Designing a nanobody against the FAD assembly factor SdhE

Target, SdhE from Gammaproteobacteria: MSIRPEPSKLRWRCRRGTKELDTLTERYLDDHYAAASLAEQCAFAQLLELQDPELYKILTREHVPDDALVKSIVEKINQT

Starting nanobody: DVQLVESGGGLVQAGGSLRLSCAASGFTISKSSMYWGRQAPGKGREWVSGIISKSGDTAYASSVKGRFTISRDNAKNTLYLQMNNLKPEDTALYYCVKWDIVFDSSGSTHYADIYWGQGTQVTVSS

In silico complex, binder last:
Amino acid sequence: MSIRPEPSKLRWRCRRGTKELDTLTERYLDDHYAAASLAEQCAFAQLLELQDPELYKILTREHVPDDALVKSIVEKINQT
Amino acid sequence: DVQLVESGGGLVQAGGSLRLSCAASGFTISKSSMYWGRQAPGKGREWVSGIISKSGDTAYASSVKGRFTISRDNAKNTLYLQMNNLKPEDTALYYCVKWDIVFDSSGSTHYADIYWGQGTQVTVSS
């Protein structure tokens, strides 16, 4: 079946220490991750390895993503 | 400055095994997300496997799961792909990829920092 990074492991990494980051990352995991392509799933797993200041800037669009996979993740997170 | 040099390809009979190597220089492999991709003749490139930087989590395309294993040797700064039970449809140019999210020097924007190796040919005969 799935060969994607394991959602349960990613959920542990969504626990960052700020409520905003936890909410944004868990929303993507809950609502979009399962339907995403393998490449996007790996990109999300890589995003969770960033330090909190950098991750926050990307997810809140303070930094504009120039990569299509990261851009897709950020757009999905901010659609609600 | 970043170089990725693949080796270990060759001609092998169906059911056989090969191990591909990707020697990395100009960066520390354990701090990067690393991937294997392939391109069969007349086809587009496809992702085969990946290993996520610090966590070491692995991912595999469904076509290779259970037959291929990605790994890295951080002391040698080298990425590996162990390929078992090879099939003719595995015939392709295999290349390693460094793909990282980085910030520019000003800290104002981010971008994907992508480097590709030149590849090593794997040919599986029946």
């Amino acid at each position: 079946m799935s060969i994607r990074p394991e959602p349960s492991k990613l959920r542990w990494r969504c626990r960052r220490g700020t409520k905003e980051l936890d909410t944004l990352t868990e929303r993507y995991l809950d609502d979009h991750y399962a339907a995403a392509s393998l490449a996007e799933q790996c990109a999300f797993a890589q995003l969770l390895e960033l330090q909190d200041p950098e991750l926050y800037k990307i997810l809140t669009r303070e930094h504009v993503p120039d990569d299509a996979l990261v851009k897709s993740i950020v757009e999905k997170i901010n659609q609600t | 400055d970043v170089q990725l040099v693949e080796s270990g390809g060759g001609l092998v009979q169906a059911g056989g095994s090969l191990r591909l190597s990707c020697a990395a220089s100009g960066f520390t492999i354990s701090k990067s997300s690393m991937y294997w991709g392939r391109q069969a003749p007349g086809k587009g490139r496809e992702w085969v496997s990946g290993i996520i930087s610090k966590s070491g989590d692995t991912a595999y395309a469904s076509s290779v799961k259970g037959r291929f294993t990605i790994s890295r040797d951080n002391a040698k700064n080298t990425l590996y792909l162990q390929m078992n039970n090879l099939k003719p449809e595995d015939t392709a140019l295999y290349y390693c990829v460094k793909w990282d999210i980085v910030f520019d020097s000003s800290g104002s924007t981010h971008y994907a920092d992508i480097y590709w190796g030149q590849g090593t040919q794997v040919t599986v005969s029946s």

The site considered here is a mostly helical surface of SdhE spanning L38 to V70, together with nearby residues from its N-terminus. It mixes hydrophobic, polar and charged side chains. All structures and outcomes below are computed, and none has been tested by experiment. Both chains are numbered sequentially, without an antibody numbering scheme. Each trial mutates the nanobody and is compared with the parent, the best design up to that point. The first parent is the starting nanobody, which the model cannot place reliably on the target.

Trial 1. I101N and S108H put a polar amide and an imidazole ring into CDR3, at positions with no established contacts. The pair is predicted to be harmful and is dropped. The variant's placement is also uncertain, so contacts cannot explain the difference.

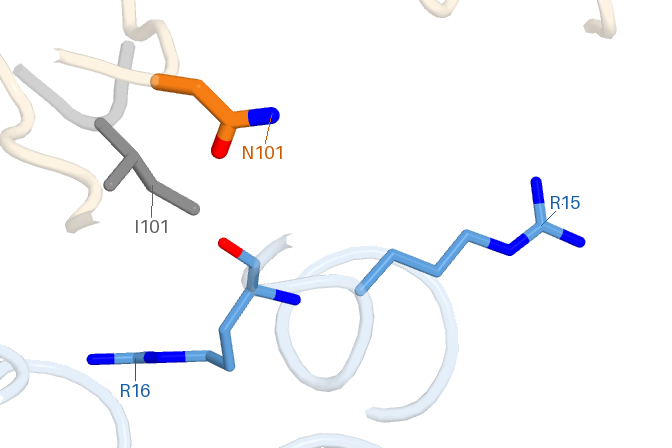
I101N near target R15 and R16, with the old binder laid onto the new pose, the old side chain gray, the new one orange and target residues blue. Here and below, any dashes link polar atoms that lie close in one sampled model; only those that persist from model to model count as bonds in the text.

Trial 2. K54F in CDR2 and D100Y in CDR3 exchange charged residues, neither with a known partner, for aromatic ones. The variant is less likely to bind, by the model, and is set aside. It finds no dependable orientation that would show why.

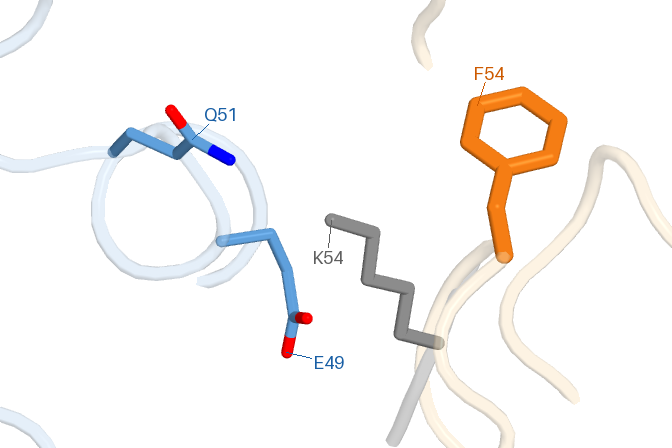
K54F with target E49 and Q51.

Trial 3. A59L enlarges a CDR2 side chain and D100T removes a CDR3 charge, again with no known contacts to lose. Predicted affinity is lower, and the parent stays. The binding geometry remains unresolved.

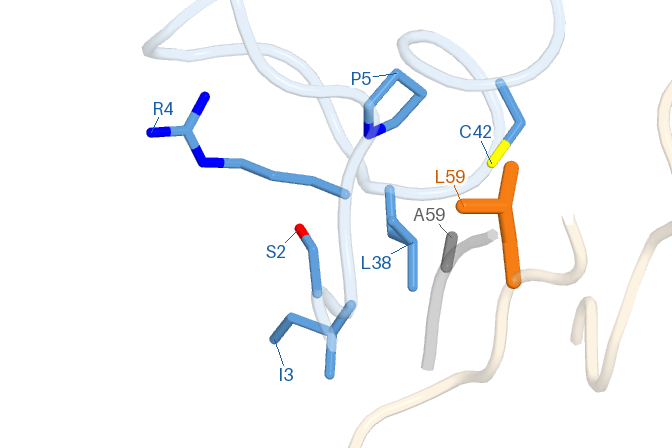
A59L with target S2 to P5, L38 and C42.

Trial 4. S53K in CDR2 and I114K in CDR3 add positive charges, while H110F makes a CDR3 ring nonpolar. None of the old residues has a defined partner. Together the mutations are predicted to stabilize the complex greatly, and the variant becomes the parent. A credible pose appears, with F110 against target E54, K57, I58, H63 and P65. K114 forms a salt bridge with target D67, and K53 lies against target Q46. Burying a phenyl ring and pairing opposite charges could both help, but this trial cannot divide the credit.

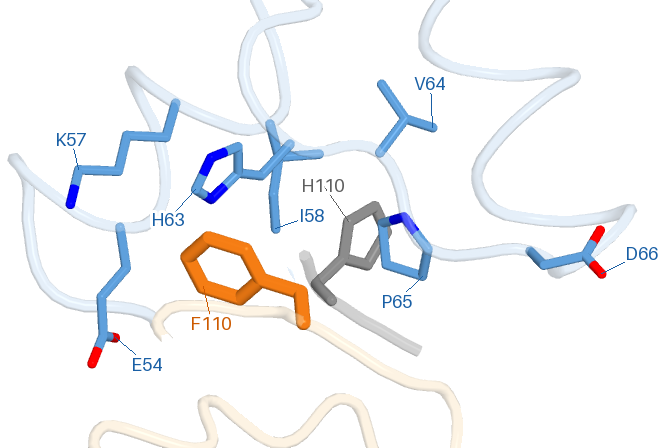
H110F with target E54, K57, I58 and H63 to D66.

Trial 5. K53S and K114I restore the starting residues at the positions touching target Q46 and D67. With them comes T58L, at a CDR2 residue that grazes target R4 and P5. The variant is predicted to bind more weakly and is not kept. S53 gains a hydrogen bond to target E49, but I114 cannot make the salt bridge, and L58 remains peripheral. Binder K54 also loses target E49, and binder W47 loses target L69. The pose survives without either added lysine, which suggests that F110 is important in establishing it.

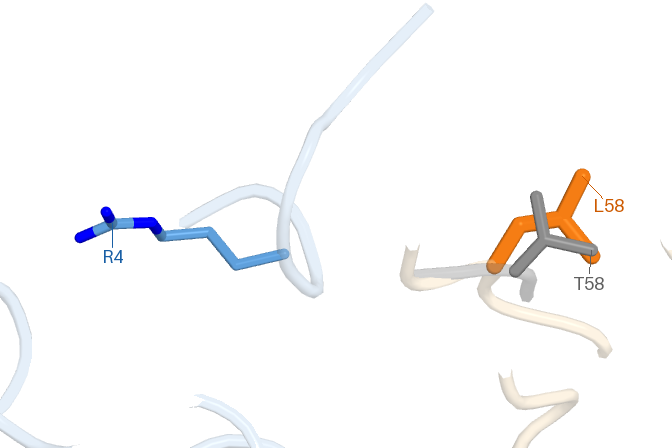
T58L with target R4.

Trial 6. A59I enlarges an alanine resting against target R4 and P5, and Y111D puts an acid in place of a CDR3 tyrosine that brushes target P65. Predicted affinity is much lower, so the parent stands. The model can no longer settle on a pose. Isoleucine may crowd the target's N-terminus, or aspartate may be repelled by target D66 and D67.

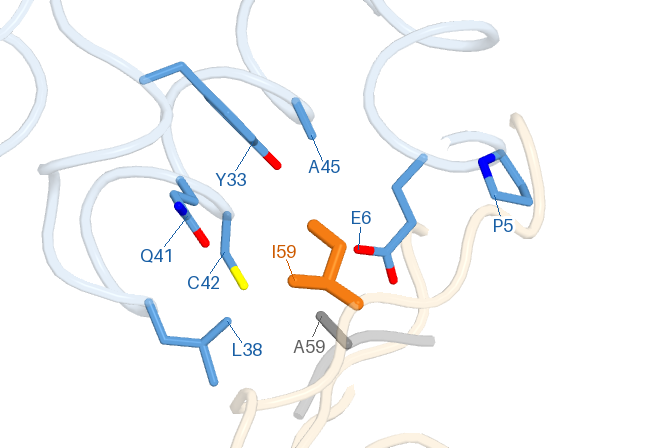
A59I with target P5, E6, Y33, L38, Q41, C42 and A45.

Trial 7. S33L replaces a CDR1 serine that hydrogen-bonds to target Q46, and D100Q neutralizes an aspartate at the fringe of the same residue. The pair is predicted to destabilize the complex severely and is rejected. L33 presses against target C42 and Q46, while Q100 makes no lasting contact. Binder Y35 loses target C42, W47 shifts from target L69 toward L38 and C42, and K54 loses its hydrogen bond to the backbone of target E49. The leucine may gain its contacts by displacing its neighbors.

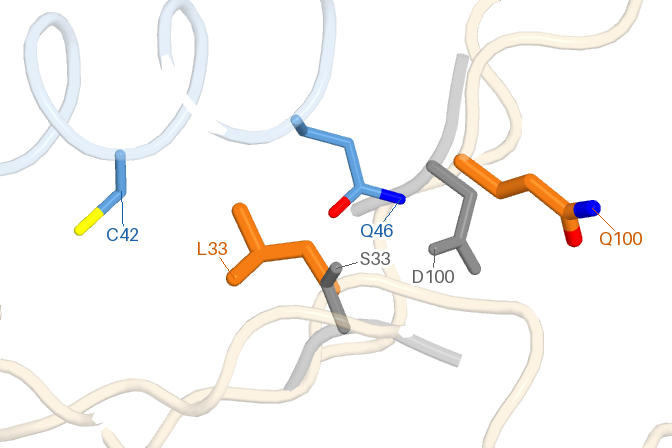
S33L and D100Q with target C42 and Q46.

Trial 8. T58G removes the side chain that lightly contacts target R4 and P5, and Y111F removes the hydroxyl from the ring beside target P65. By the model, this variant is less likely to bind, and it is discarded. G58 only brushes target S2, F111 keeps the slight P65 contact, and binder Y35 gains a hydrogen bond to target Q46. These contacts do not explain the decline, although glycine might loosen CDR2.

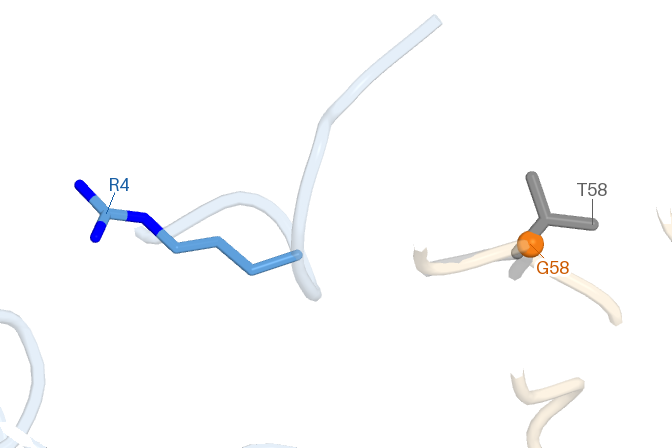
T58G with target R4.

Trial 9. S33D, I52E and K53R alter three residues facing one target helix. S33 hydrogen-bonds to target Q46, I52 lies against target C42 and A45, and K53 rests on target Q46. The combination is predicted to be very harmful, and the parent is unchanged. No reliable pose remains. One plausible cause is the cost of burying two new carboxylates close to each other and to target E49.

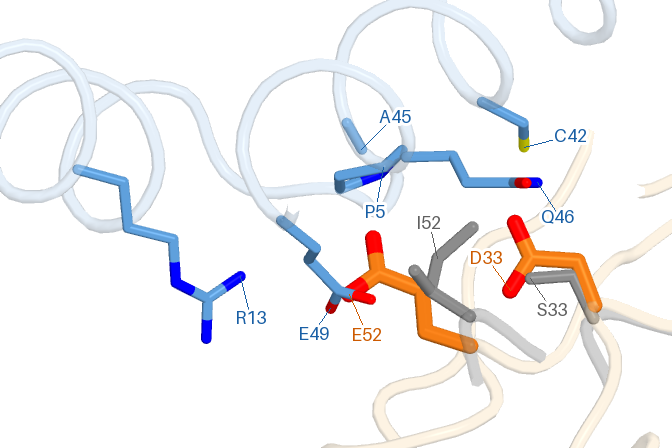
I52E and S33D, laid onto the parent's pose, with target P5, R13, C42, A45, Q46 and E49.

Trial 10. I52Q places a neutral amide where isoleucine meets target C42 and A45. A112T enlarges a CDR3 alanine lying against target D67. The variant is predicted to bind more tightly and becomes the parent. Q52 lightly touches target C42, A45, Q46 and E49, and T112 keeps the D67 contact. Binder F103 gains target L50 and I58, and Y35 gains a hydrogen bond to target Q46, while F110 loses target E54 and binder K65 loses target M1. The benefit may come from a small reseating that improves hydrophobic packing, and it cannot be assigned to either mutation alone.

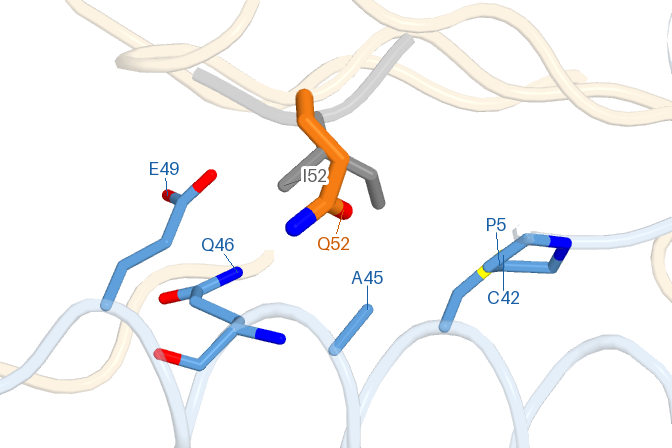
I52Q with target P5, C42, A45, Q46 and E49.

Trial 11. S33G, made alone, removes the serine side chain that hydrogen-bonds to target Q46. Predicted affinity is higher, and the mutation is carried forward. G33 makes only slight contact with target Q46, but binder Q52 now hydrogen-bonds to that residue's backbone. Space at position 33 seems to be worth more than the serine's bond, which also fits the poor results of the variants carrying leucine or aspartate there.

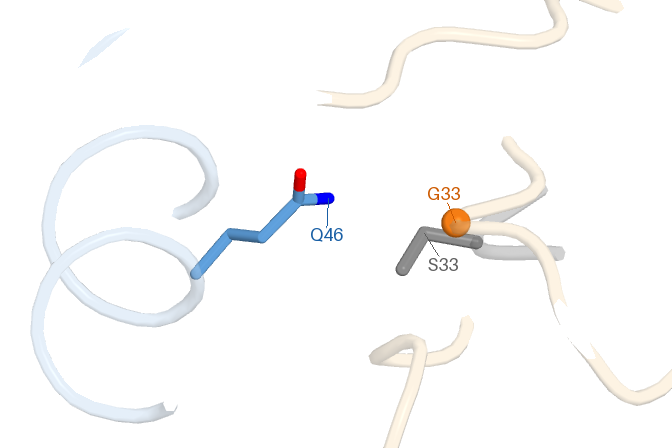
S33G with target Q46.

Trial 12. W99Y, S108P and Y111D all fall in CDR3. W99 contacts target A43, Q46, D67, L69 and V70, with hydrogen bonds to Q46 and D67. The backbone of S108 hydrogen-bonds to target H63, and Y111 grazes target D66. The set is predicted to destabilize the complex sharply and is dropped. The model loses the pose, and each mutation is a possible cause. Tyrosine cannot reproduce the indole's shape, proline restricts the backbone and lacks an amide hydrogen, and aspartate adds charge beside an acidic loop.

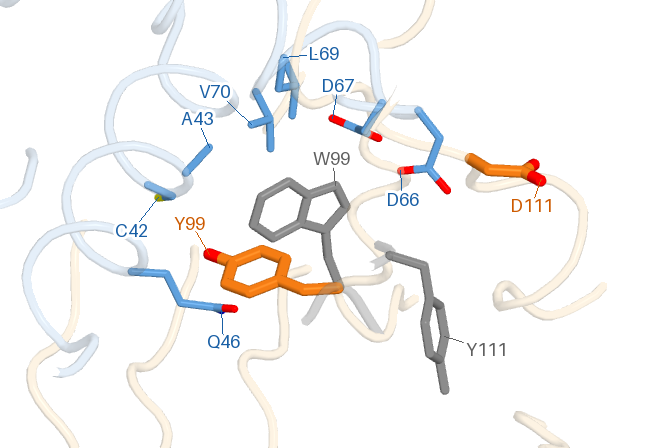
W99Y and Y111D, laid onto the parent's pose, with target C42, A43, Q46, D66, D67, L69 and V70.

Trial 13. S55N replaces a CDR2 serine that hydrogen-bonds to target E49 through both backbone and side chain. A59F adds a ring against target R4 and P5, and W99H shrinks the tryptophan lying between target A43 and V70. The variant is far less likely to bind, by the model, and is not retained. Its placement is uncertain. The result fits a need for a small residue at 59 and a large one at 99, though neither is tested separately.

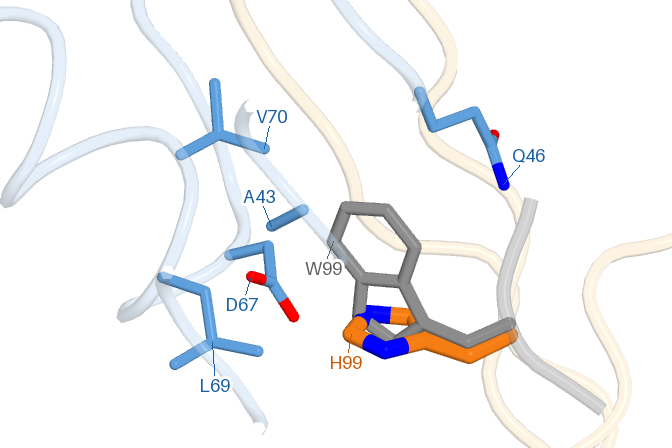
W99H, laid onto the parent's pose, with target A43, Q46, D67, L69 and V70.

Trial 14. G33L fills the space beside target Q46, and F110V shrinks the side chain that covers target I58, H63 and P65. The variant is predicted to bind much more weakly, so the parent remains. V110 keeps target H63 and P65 but no longer reaches I58. L33 meets target C42 and Q46, and, as in trial 7, binder Y35 loses target C42 while W47 loses target L69. Binder D57 also loses packing against target K9. The repeated pattern suggests crowding by leucine, possibly compounded by poorer burial at 110.

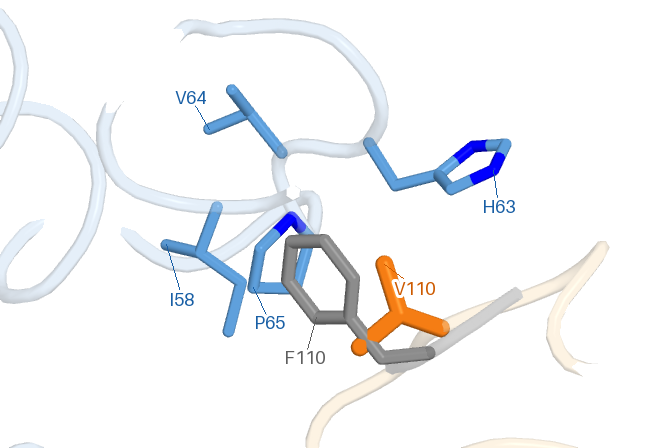
F110V with target I58, H63, V64 and P65.

Trial 15. Y35T shortens a CDR1 residue that lies against target C42. D100Y and Y111W enlarge residues with only glancing contacts to target Q46 and D66, respectively. Together they are predicted to be strongly harmful and are rejected. With no dependable pose to examine, a gap at 35 and excess bulk in CDR3 are both possible explanations.

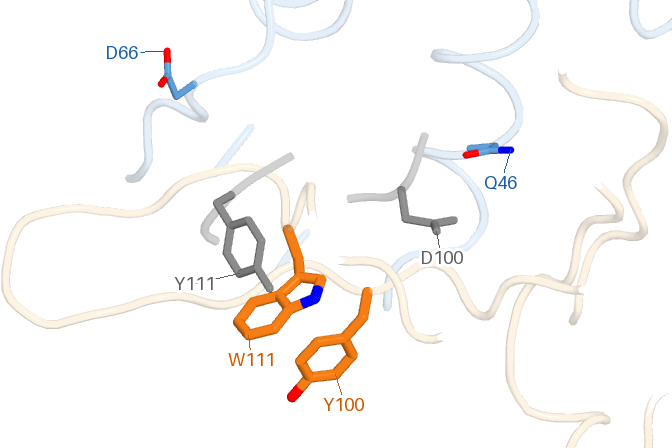
Y111W and D100Y with target Q46 and D66.

Trial 16. D57L replaces a CDR2 aspartate that forms salt bridges with target K9 and R13. F103R replaces a CDR3 ring lying against target L50, E54 and I58. Predicted affinity is far lower, and the parent is kept. L57 touches target P5 but cannot pair with the basic residues. R103 gains a salt bridge to target E54 while losing L50 and I58. Binder G107 loses its hydrogen bond to target K57, and F110 loses target H63. The new salt bridge, even with an added hydrogen bond from T112 to target D67, apparently does not repay these losses.

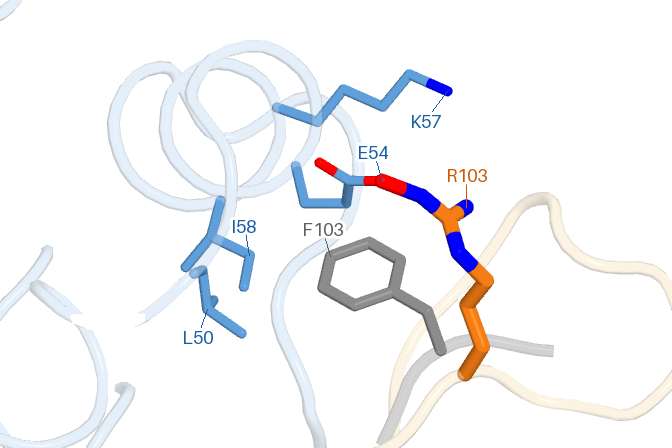
F103R with target L50, E54, K57 and I58.

The best design is the one from trial 11, carrying S33G, I52Q, S53K, H110F, A112T and I114K. It is predicted to bind far more tightly than the starting nanobody, and the model has moderate confidence in its interface.

Final nanobody: DVQLVESGGGLVQAGGSLRLSCAASGFTISKSGMYWGRQAPGKGREWVSGIQKKSGDTAYASSVKGRFTISRDNAKNTLYLQMNNLKPEDTALYYCVKWDIVFDSSGSTFYTDKYWGQGTQVTVSS

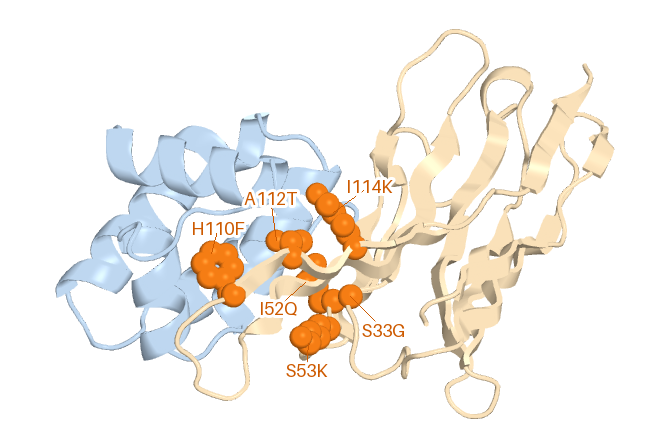
The final complex, with the target pale blue, the binder pale orange and side chains that differ from the start as orange spheres.

On this target, the predictions favor large aromatic side chains in CDR3. Binder W99 covers target A43, L69 and V70, F103 covers target L50 and I58, and F110 covers target I58, H63 and P65. Binder I101 extends this hydrophobic surface to target L47 and V70, while Y35 and framework W47 meet target C42.

Around these contacts, the predictions favor matched polar groups: an acid at binder 57 for target K9 and R13, and a lysine at 114 for target D67. Neutral hydrogen-bonding residues complete the fit, with Q52 reaching the backbone of target C42 and Q46, S55 reaching target E49, and T112 reaching target D66. Small residues are favored at binder 33, beside target Q46, and at 59, against target R4 and P5.

The changes to avoid, by the model, are added bulk at 33 or 59, new acids at 33, 52 or 111, smaller or charged replacements for the aromatic residues at 99, 103 and 110, and loss of the salt bridges. Only the preference for glycine at 33 rests on a single mutation, so the others are inferences from modelled contacts and from mutations made in combination.